Target, a DUF3891 domain-containing protein from Bacillaceae: MIVNDFGDYYELIDQHEHARVSWCLAKEWGDAALEKEPLYEEVLQAIRHHDRAWIPLDQSPTINMEKGAPHSFTDYPETKKLAAYQKGIEEVTAMHKYSGLLVSLHYSSFFGESSSKEGQIFLRSEEKRQKWLRKELIEEEMEGRKEEWHLSLLQFCDDLSLYACMNKPGAAKEEEINWFKHGFRHTFPFLNEDVIYPLYRTNQEITLQPFPLKRRVTVSIQGKKVRKRTIERDGLEIAFANAESCERVLTFC

Starting design, an 88-residue minibinder: GMSPTGMRYEIRILSRELIDNKTLLKNPRKKLARLKSDYKANRGSMSEAERAAARAKIRQVARQVRAVEKDVRELRAAIRALQDALAQ

Modelled complex:
Amino acid sequence: MIVNDFGDYYELIDQHEHARVSWCLAKEWGDAALEKEPLYEEVLQAIRHHDRAWIPLDQSPTINMEKGAPHSFTDYPETKKLAAYQKGIEEVTAMHKYSGLLVSLHYSSFFGESSSKEGQIFLRSEEKRQKWLRKELIEEEMEGRKEEWHLSLLQFCDDLSLYACMNKPGAAKEEEINWFKHGFRHTFPFLNEDVIYPLYRTNQEITLQPFPLKRRVTVSIQGKKVRKRTIERDGLEIAFANAESCERVLTFC
Amino acid sequence: GMSPTGMRYEIRILSRELIDNKTLLKNPRKKLARLKSDYKANRGSMSEAERAAARAKIRQVARQVRAVEKDVRELRAAIRALQDALAQ
Repeated sequence: MIVNDFGDYYELIDQHEHARVSWCLAKEWGDAALEKEPLYEEVLQAIRHHDRAWIPLDQSPTINMEKGAPHSFTDYPETKKLAAYQKGIEEVTAMHKYSGLLVSLHYSSFFGESSSKEGQIFLRSEEKRQKWLRKELIEEEMEGRKEEWHLSLLQFCDDLSLYACMNKPGAAKEEEINWFKHGFRHTFPFLNEDVIYPLYRTNQEITLQPFPLKRRVTVSIQGKKVRKRTIERDGLEIAFANAESCERVLTFC
Repeated sequence: GMSPTGMRYEIRILSRELIDNKTLLKNPRKKLARLKSDYKANRGSMSEAERAAARAKIRQVARQVRAVEKDVRELRAAIRALQDALAQ
């Protein structure tokens, strides 16, 4: 769940809705070489479903007792999150092994030596899955497995969608989350390996310099408004079940 | 101050930012090295305007790299301080 605090209420955006936005961006990718990739549809599928793991978790949000706010994906209890990640990766793998491989690589990229014991166990388990998936794809003679390139695209679309969803519309640079203060981490040859910088220029426009899409893209991002007073009165479960739907309409240009 | 649970959440947030910044450095560092190499190889055949533009681009990319490197150092220090506090 992406959780934005608007003072009187939280805006809650499902991780899977953010993944849909990521997919909208990927379909408009500016490098025409992408559409010619043998595994193009499997890359798009991985992007569309890269946060599928979050569907059951986001249906029943819970309070972060430390913050007094709903748990976001950044502070979600680790044991439940990692179990959901494994199930989500299995579900995407059942759609296609290459799509599953990309989502496994994506989630694995958040763990390393400084991770908890559970995180390291998850990482080792996923490394075994990745080895098995690569072997299966080789036996099936799947060509065009350009993992590094395809993962960079998935993670760029993820990062751009997170930028859009995790900041208030029209946020000034000093109000933004710190994750993207230096631009986006992935660069691409068709843009001369320049770092891509986002700006929430207006409440409805995000500019990108250099521009990585083949045209302007307008998306609608669905969310829920959950009033803080309703949470206090009825608890989060009831407040969320009865929450008003809301929408962001954003243009990337 | 921050509780042990709060420190663990902060470490997760900072660790994600650290991973992203380290990843961000990979390609700009390669680009900077390539720009410097190309300039050294080609400066004799460049006009003064071309040399000035090339040097300006090198400085721009070098500033980007240095800013991220500074933040990587600060993030590592912040994470270490929280880990040390949790060990108390």

The site consists mostly of target loops. The binder's first helix lies across target Asp75, Phe110 and the stretch from Asn178 to Asp194, while its second reaches target Lys181, His182, Asp194 and Tyr197. All structures and binding changes here are predicted, not measured.

## Candidate 1

Binder Asp20 forms a salt bridge with target Arg185. What does Asp20His do?

Result: Predicted affinity increases, and this becomes the current lead. His20 hydrogen-bonds to the target backbone at Trp179 and Gly183 and nestles against Phe180, Phe184 and Arg185. A ring that both packs and hydrogen-bonds probably suits this loop better than a small acid.

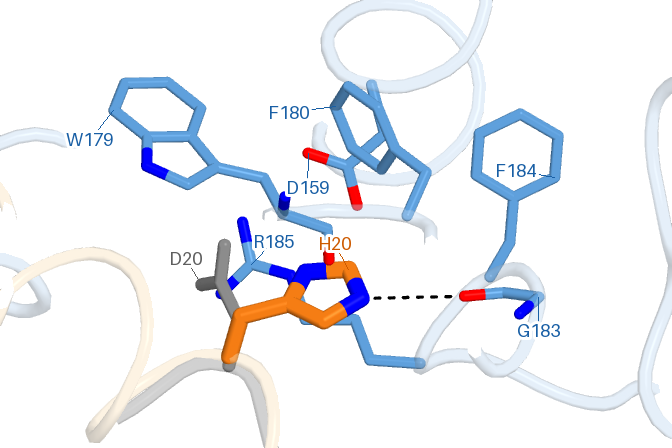
Asp20His, old side chain gray and new orange, with target residues including Trp179, Gly183 and Arg185 in blue. In every panel, a dashed line is a polar contact in that particular model; the discussion ignores those that don't recur across predictions.

## Candidate 2

In the current lead, binder Gln64 only grazes target Val195. How does Gln64Lys fare?

Result: Predicted affinity holds steady, so Gln64 stays. The lysine finds no lasting partner, which may leave its charge unused.

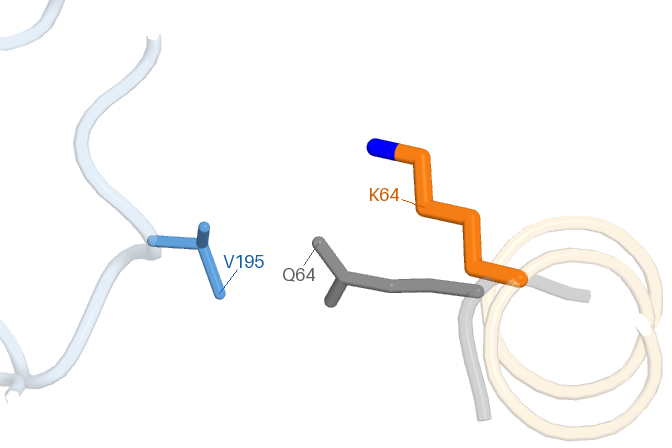
Gln64Lys beside target Val195.

## Candidate 3

Binder Asp71 makes a salt bridge to target Lys181 and a hydrogen bond to His182. What follows from Asp71Glu?

Result: Predicted binding is similar, and the current lead stands. Glutamate keeps the salt bridge and rests against both residues but loses the hydrogen bond, perhaps an even trade.

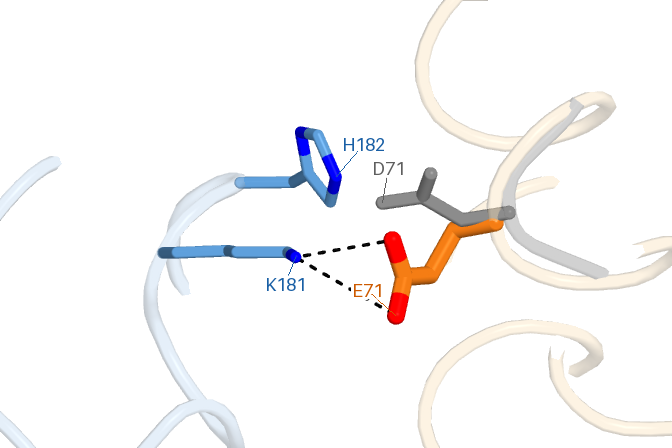
Asp71Glu with target Lys181 and His182.

## Candidate 4

Binder Thr23 lies against target Arg185. What happens with Thr23Trp?

Result: This is a poorer predicted binder and is dropped. Tryptophan still meets Arg185 and adds packing and a hydrogen bond with target His186. These contacts do not explain the decline, though the bulky ring may be hard to accommodate.

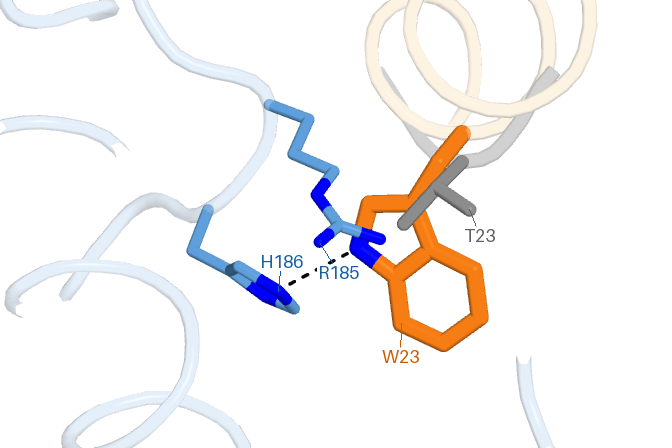
Thr23Trp with target Arg185 and His186.

## Candidate 5

Binder Asp71 still pairs with target Lys181 and hydrogen-bonds to His182. How does Asp71Thr compare?

Result: It is a better predicted binder and becomes the current lead. Threonine gives up the salt bridge, keeps the hydrogen bond and packs against both residues. Combining packing with that bond may be the advantage, since neither aspartate nor glutamate does both in the His20 background.

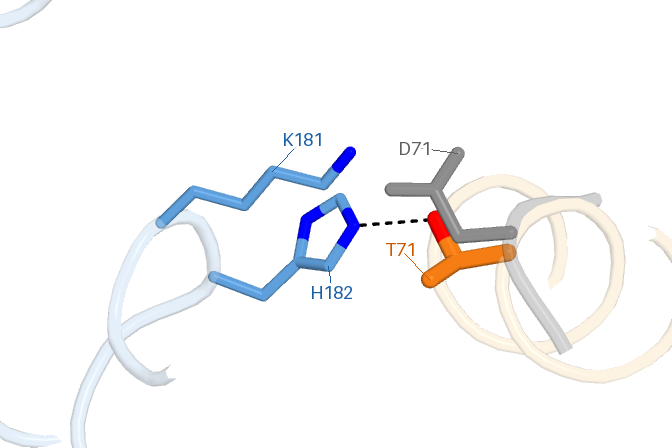
Asp71Thr with target Lys181 and His182.

## Candidate 6

Binder Val68 rests on target His182, and binder Gln83 brushes target Ser114. What comes of Val68Leu + Gln83Leu?

Result: Predicted affinity decreases, and neither substitution is kept. Leu68 still meets His182, while Leu83 has no stable contact. Elsewhere, bonds to the target backbone appear, but binder Lys31 loses target Asn192 and Asp194, and binder Asn27 stops packing against target Thr187. The binder may sit differently, but neither substitution can be blamed alone.

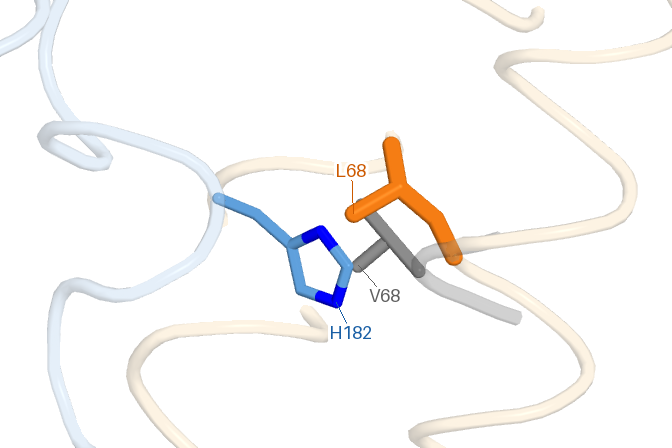
Val68Leu against target His182.

## Candidate 7

Binder Tyr9 lies against target Glu66, His71 and Asp75, while binder Pro28 skims target Val195. What is the effect of Tyr9Asp + Pro28Thr?

Result: Predicted affinity increases, and both join the current lead. Asp9 touches only Asp75, and Thr28 remains marginal. Binder Leu24 trades target Phe184 for Val195, and binder Asn27 shifts its hydrogen bond from target Thr187 to the Arg185 backbone. Removing proline may relax the helix, though this pair does not separate the two effects.

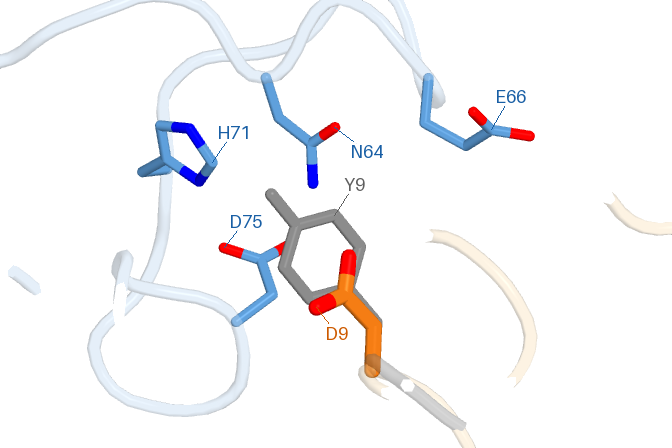
Tyr9Asp with target Asn64, Glu66, His71 and Asp75.

## Candidate 8

Binder Lys31 bonds to the backbone of target Asn192, touches Glu193 and forms a salt bridge with Asp194. What does the charge reversal Lys31Glu do?

Result: Predicted affinity is essentially unchanged, and Lys31 stays. Glu31 retains only the Glu193 contact. New hydrogen bonds elsewhere, to target Asn64 and Asp75, may compensate, or the salt bridge may contribute little.

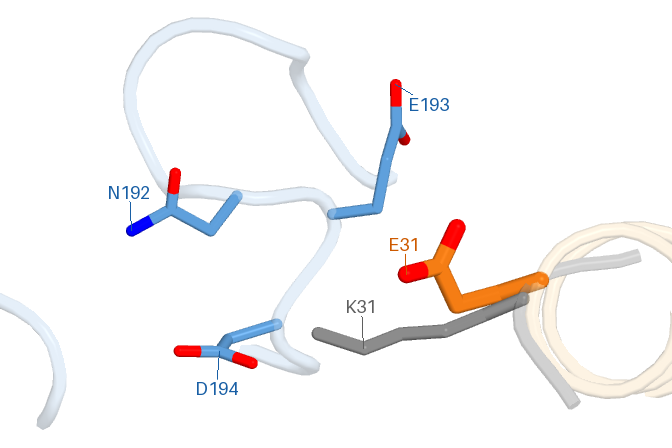
Lys31Glu with target Asn192, Glu193 and Asp194.

## Candidate 9

Binder Glu17 leans on target Asn178 and Trp179. How does Glu17Val perform?

Result: Predicted binding stays level, so it is not adopted. Valine keeps only the Trp179 contact, while binder Arg12 and Arg16 gain salt bridges to target Glu78 and Asp158, respectively. The acid at position 17 appears dispensable.

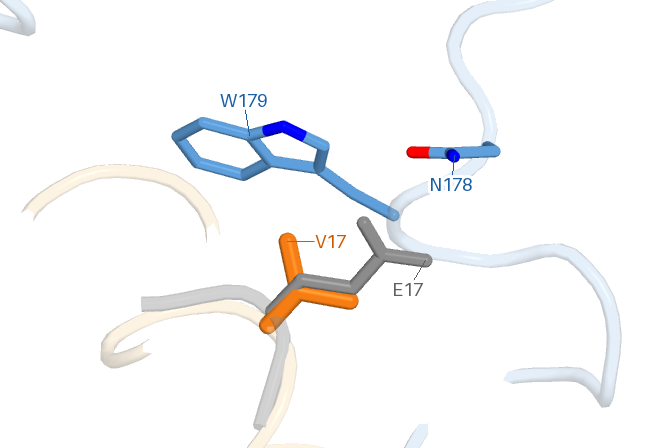
Glu17Val with target Asn178 and Trp179.

## Candidate 10

Binder Asp9 touches target Asp75, and binder Ile19 meets target Phe110. What about Asp9Asn + Ile19Val?

Result: This is a comparable predicted binder, and the current lead remains. Asn9 still touches Asp75, while the shorter Val19 leaves Phe110 and only brushes target Ser109 and Arg185. Reduced charge repulsion might offset the lost packing.

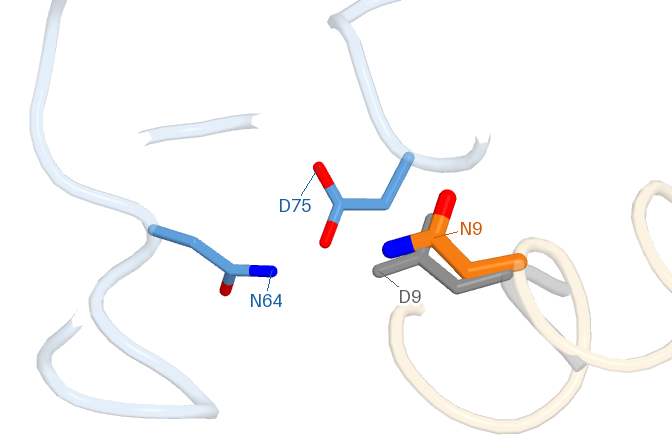
Asp9Asn with target Asn64 and Asp75.

## Candidate 11

Binder Arg16 lies against target Phe110 and Trp179. What does Arg16Met bring?

Result: Predicted affinity hardly moves, and Arg16 stays. Methionine keeps only the Trp179 contact, suggesting that a long side chain can serve here without a charge.

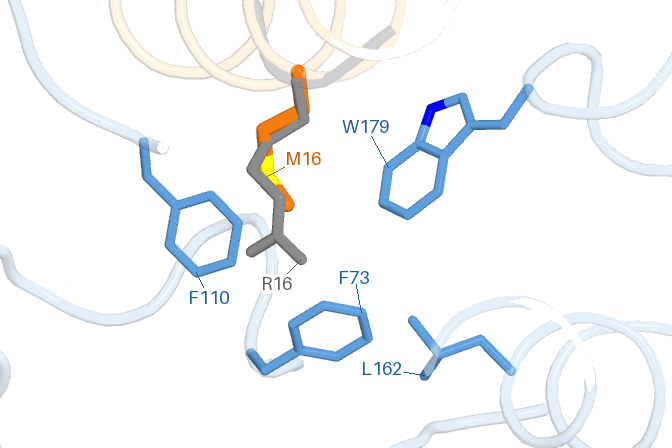
Arg16Met among target Phe73, Phe110, Leu162 and Trp179.

## Candidate 12

Binder Lys31 engages target Asn192, Glu193 and Asp194. How does Lys31Leu fare?

Result: Predicted binding is much the same, and leucine is not kept. Like glutamate, it touches only Glu193. The lysine's polar bonds probably add little, perhaps because water competes for them.

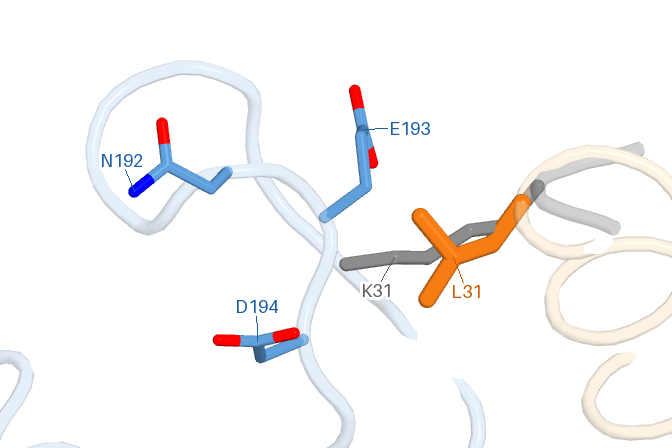
Lys31Leu with target Asn192, Glu193 and Asp194.

## Candidate 13

Binder Ala81 has no lasting target contact, whereas binder Lys31 meets target Asn192 through Asp194. What happens with Lys31Leu + Ala81Glu?

Result: The pair matches the current lead in predicted affinity and is set aside. Leu31 again touches Glu193, and Glu81 finds no partner. Compared with Lys31Leu alone, Ala81Glu appears neutral.

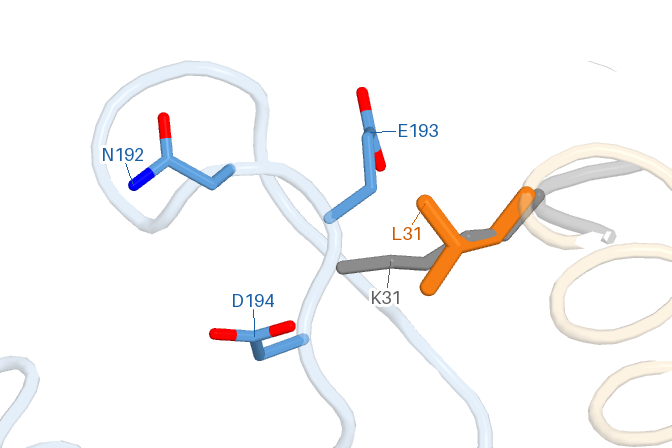
Lys31Leu in this pair, near target Asn192, Glu193 and Asp194.

## Candidate 14

Binder Asn21 makes only glancing contact with target Trp179 and His182. What does Asn21Ser do?

Result: No clear change in predicted affinity follows, so Asn21 stays. Serine has no stable contact. Nearby shifts may cancel: binder Glu17 gains a salt bridge to target Lys181, and binder Ile13 bonds to target Trp179 while binder His20 ceases to.

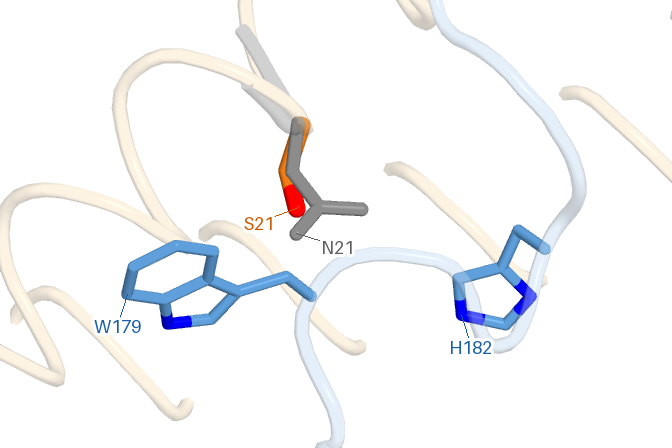
Asn21Ser near target Trp179 and His182.

## Candidate 15

Binder Thr71 both touches and hydrogen-bonds to target His182. How does Thr71Leu compare?

Result: Predicted binding is about equal, and Thr71 remains. Leucine packs against His182 without the hydrogen bond. Greater nonpolar contact may replace that bond, or threonine's earlier gain may owe more to removing the negative charge.

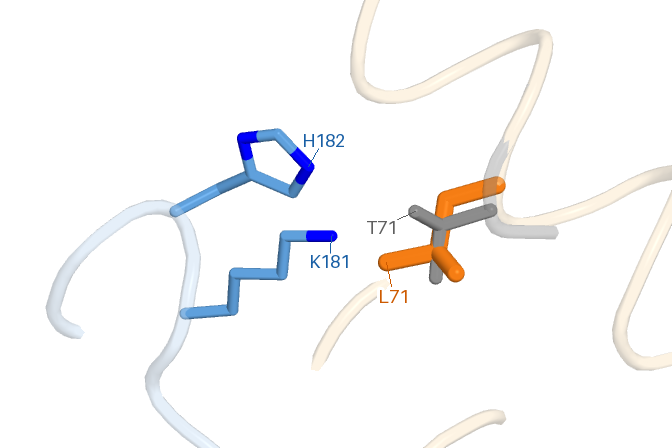
Thr71Leu with target Lys181 and His182.

## Candidate 16

Binder Asp9 touches target Asp75, and binder Arg12 sits near the similarly charged target Lys81. What comes of Asp9Tyr + Arg12Met?

Result: Predicted affinity stays about the same, and neither is kept. Tyr9 spreads over target Asn64, Glu66, His71 and Asp75, and Met12 also meets Asp75. Restoring tyrosine without an evident cost hints that Pro28Thr drives the earlier gain, though Arg12Met could mask a loss.

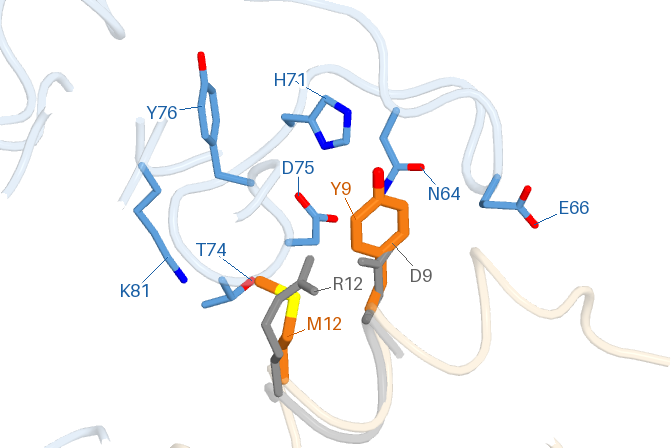
Asp9Tyr + Arg12Met with target residues including Glu66, His71, Asp75 and Lys81.

## What does this target favor?

The best design carries Tyr9Asp + Asp20His + Pro28Thr + Asp71Thr. It is a far better predicted binder than the start, with a confidently modelled interface.

Final sequence: GMSPTGMRDEIRILSRELIHNKTLLKNTRKKLARLKSDYKANRGSMSEAERAAARAKIRQVARQVRAVEKTVRELRAAIRALQDALAQ

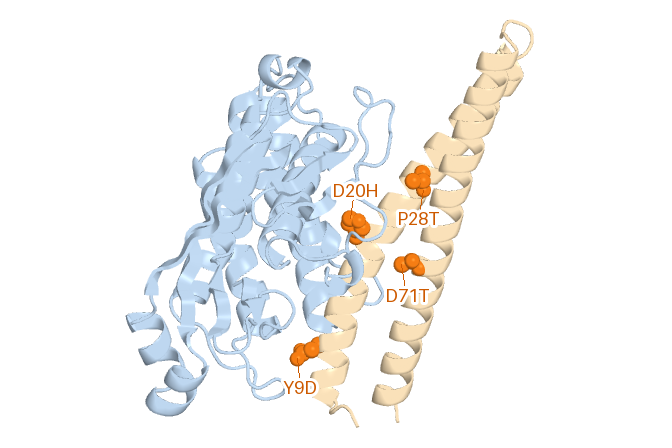
The final complex, target pale blue and binder pale orange, with side chains changed from the start as orange spheres.

The predictions favor a close fit to the target loop from Trp179 to Arg185. At binder position 20, they favor histidine, which bonds to the loop's backbone and packs among its aromatic rings. At position 71, they favor an uncharged side chain, threonine or leucine, against target His182. Binder Arg16, Glu17, Thr23, Leu24 and Val68 supply the surrounding packing. Binder Asp9 and Thr28 are favored as a pair, possibly because the helix loses a proline.

Charge appears to matter little at binder positions 16, 17 and 31, where nonpolar replacements that keep some packing are tolerated. The predictions argue against an acid at 20 or 71, tryptophan at 23, and leucines at 68 and 83 together. They seem to reward side chains that fit the central loop more than added bulk or salt bridges.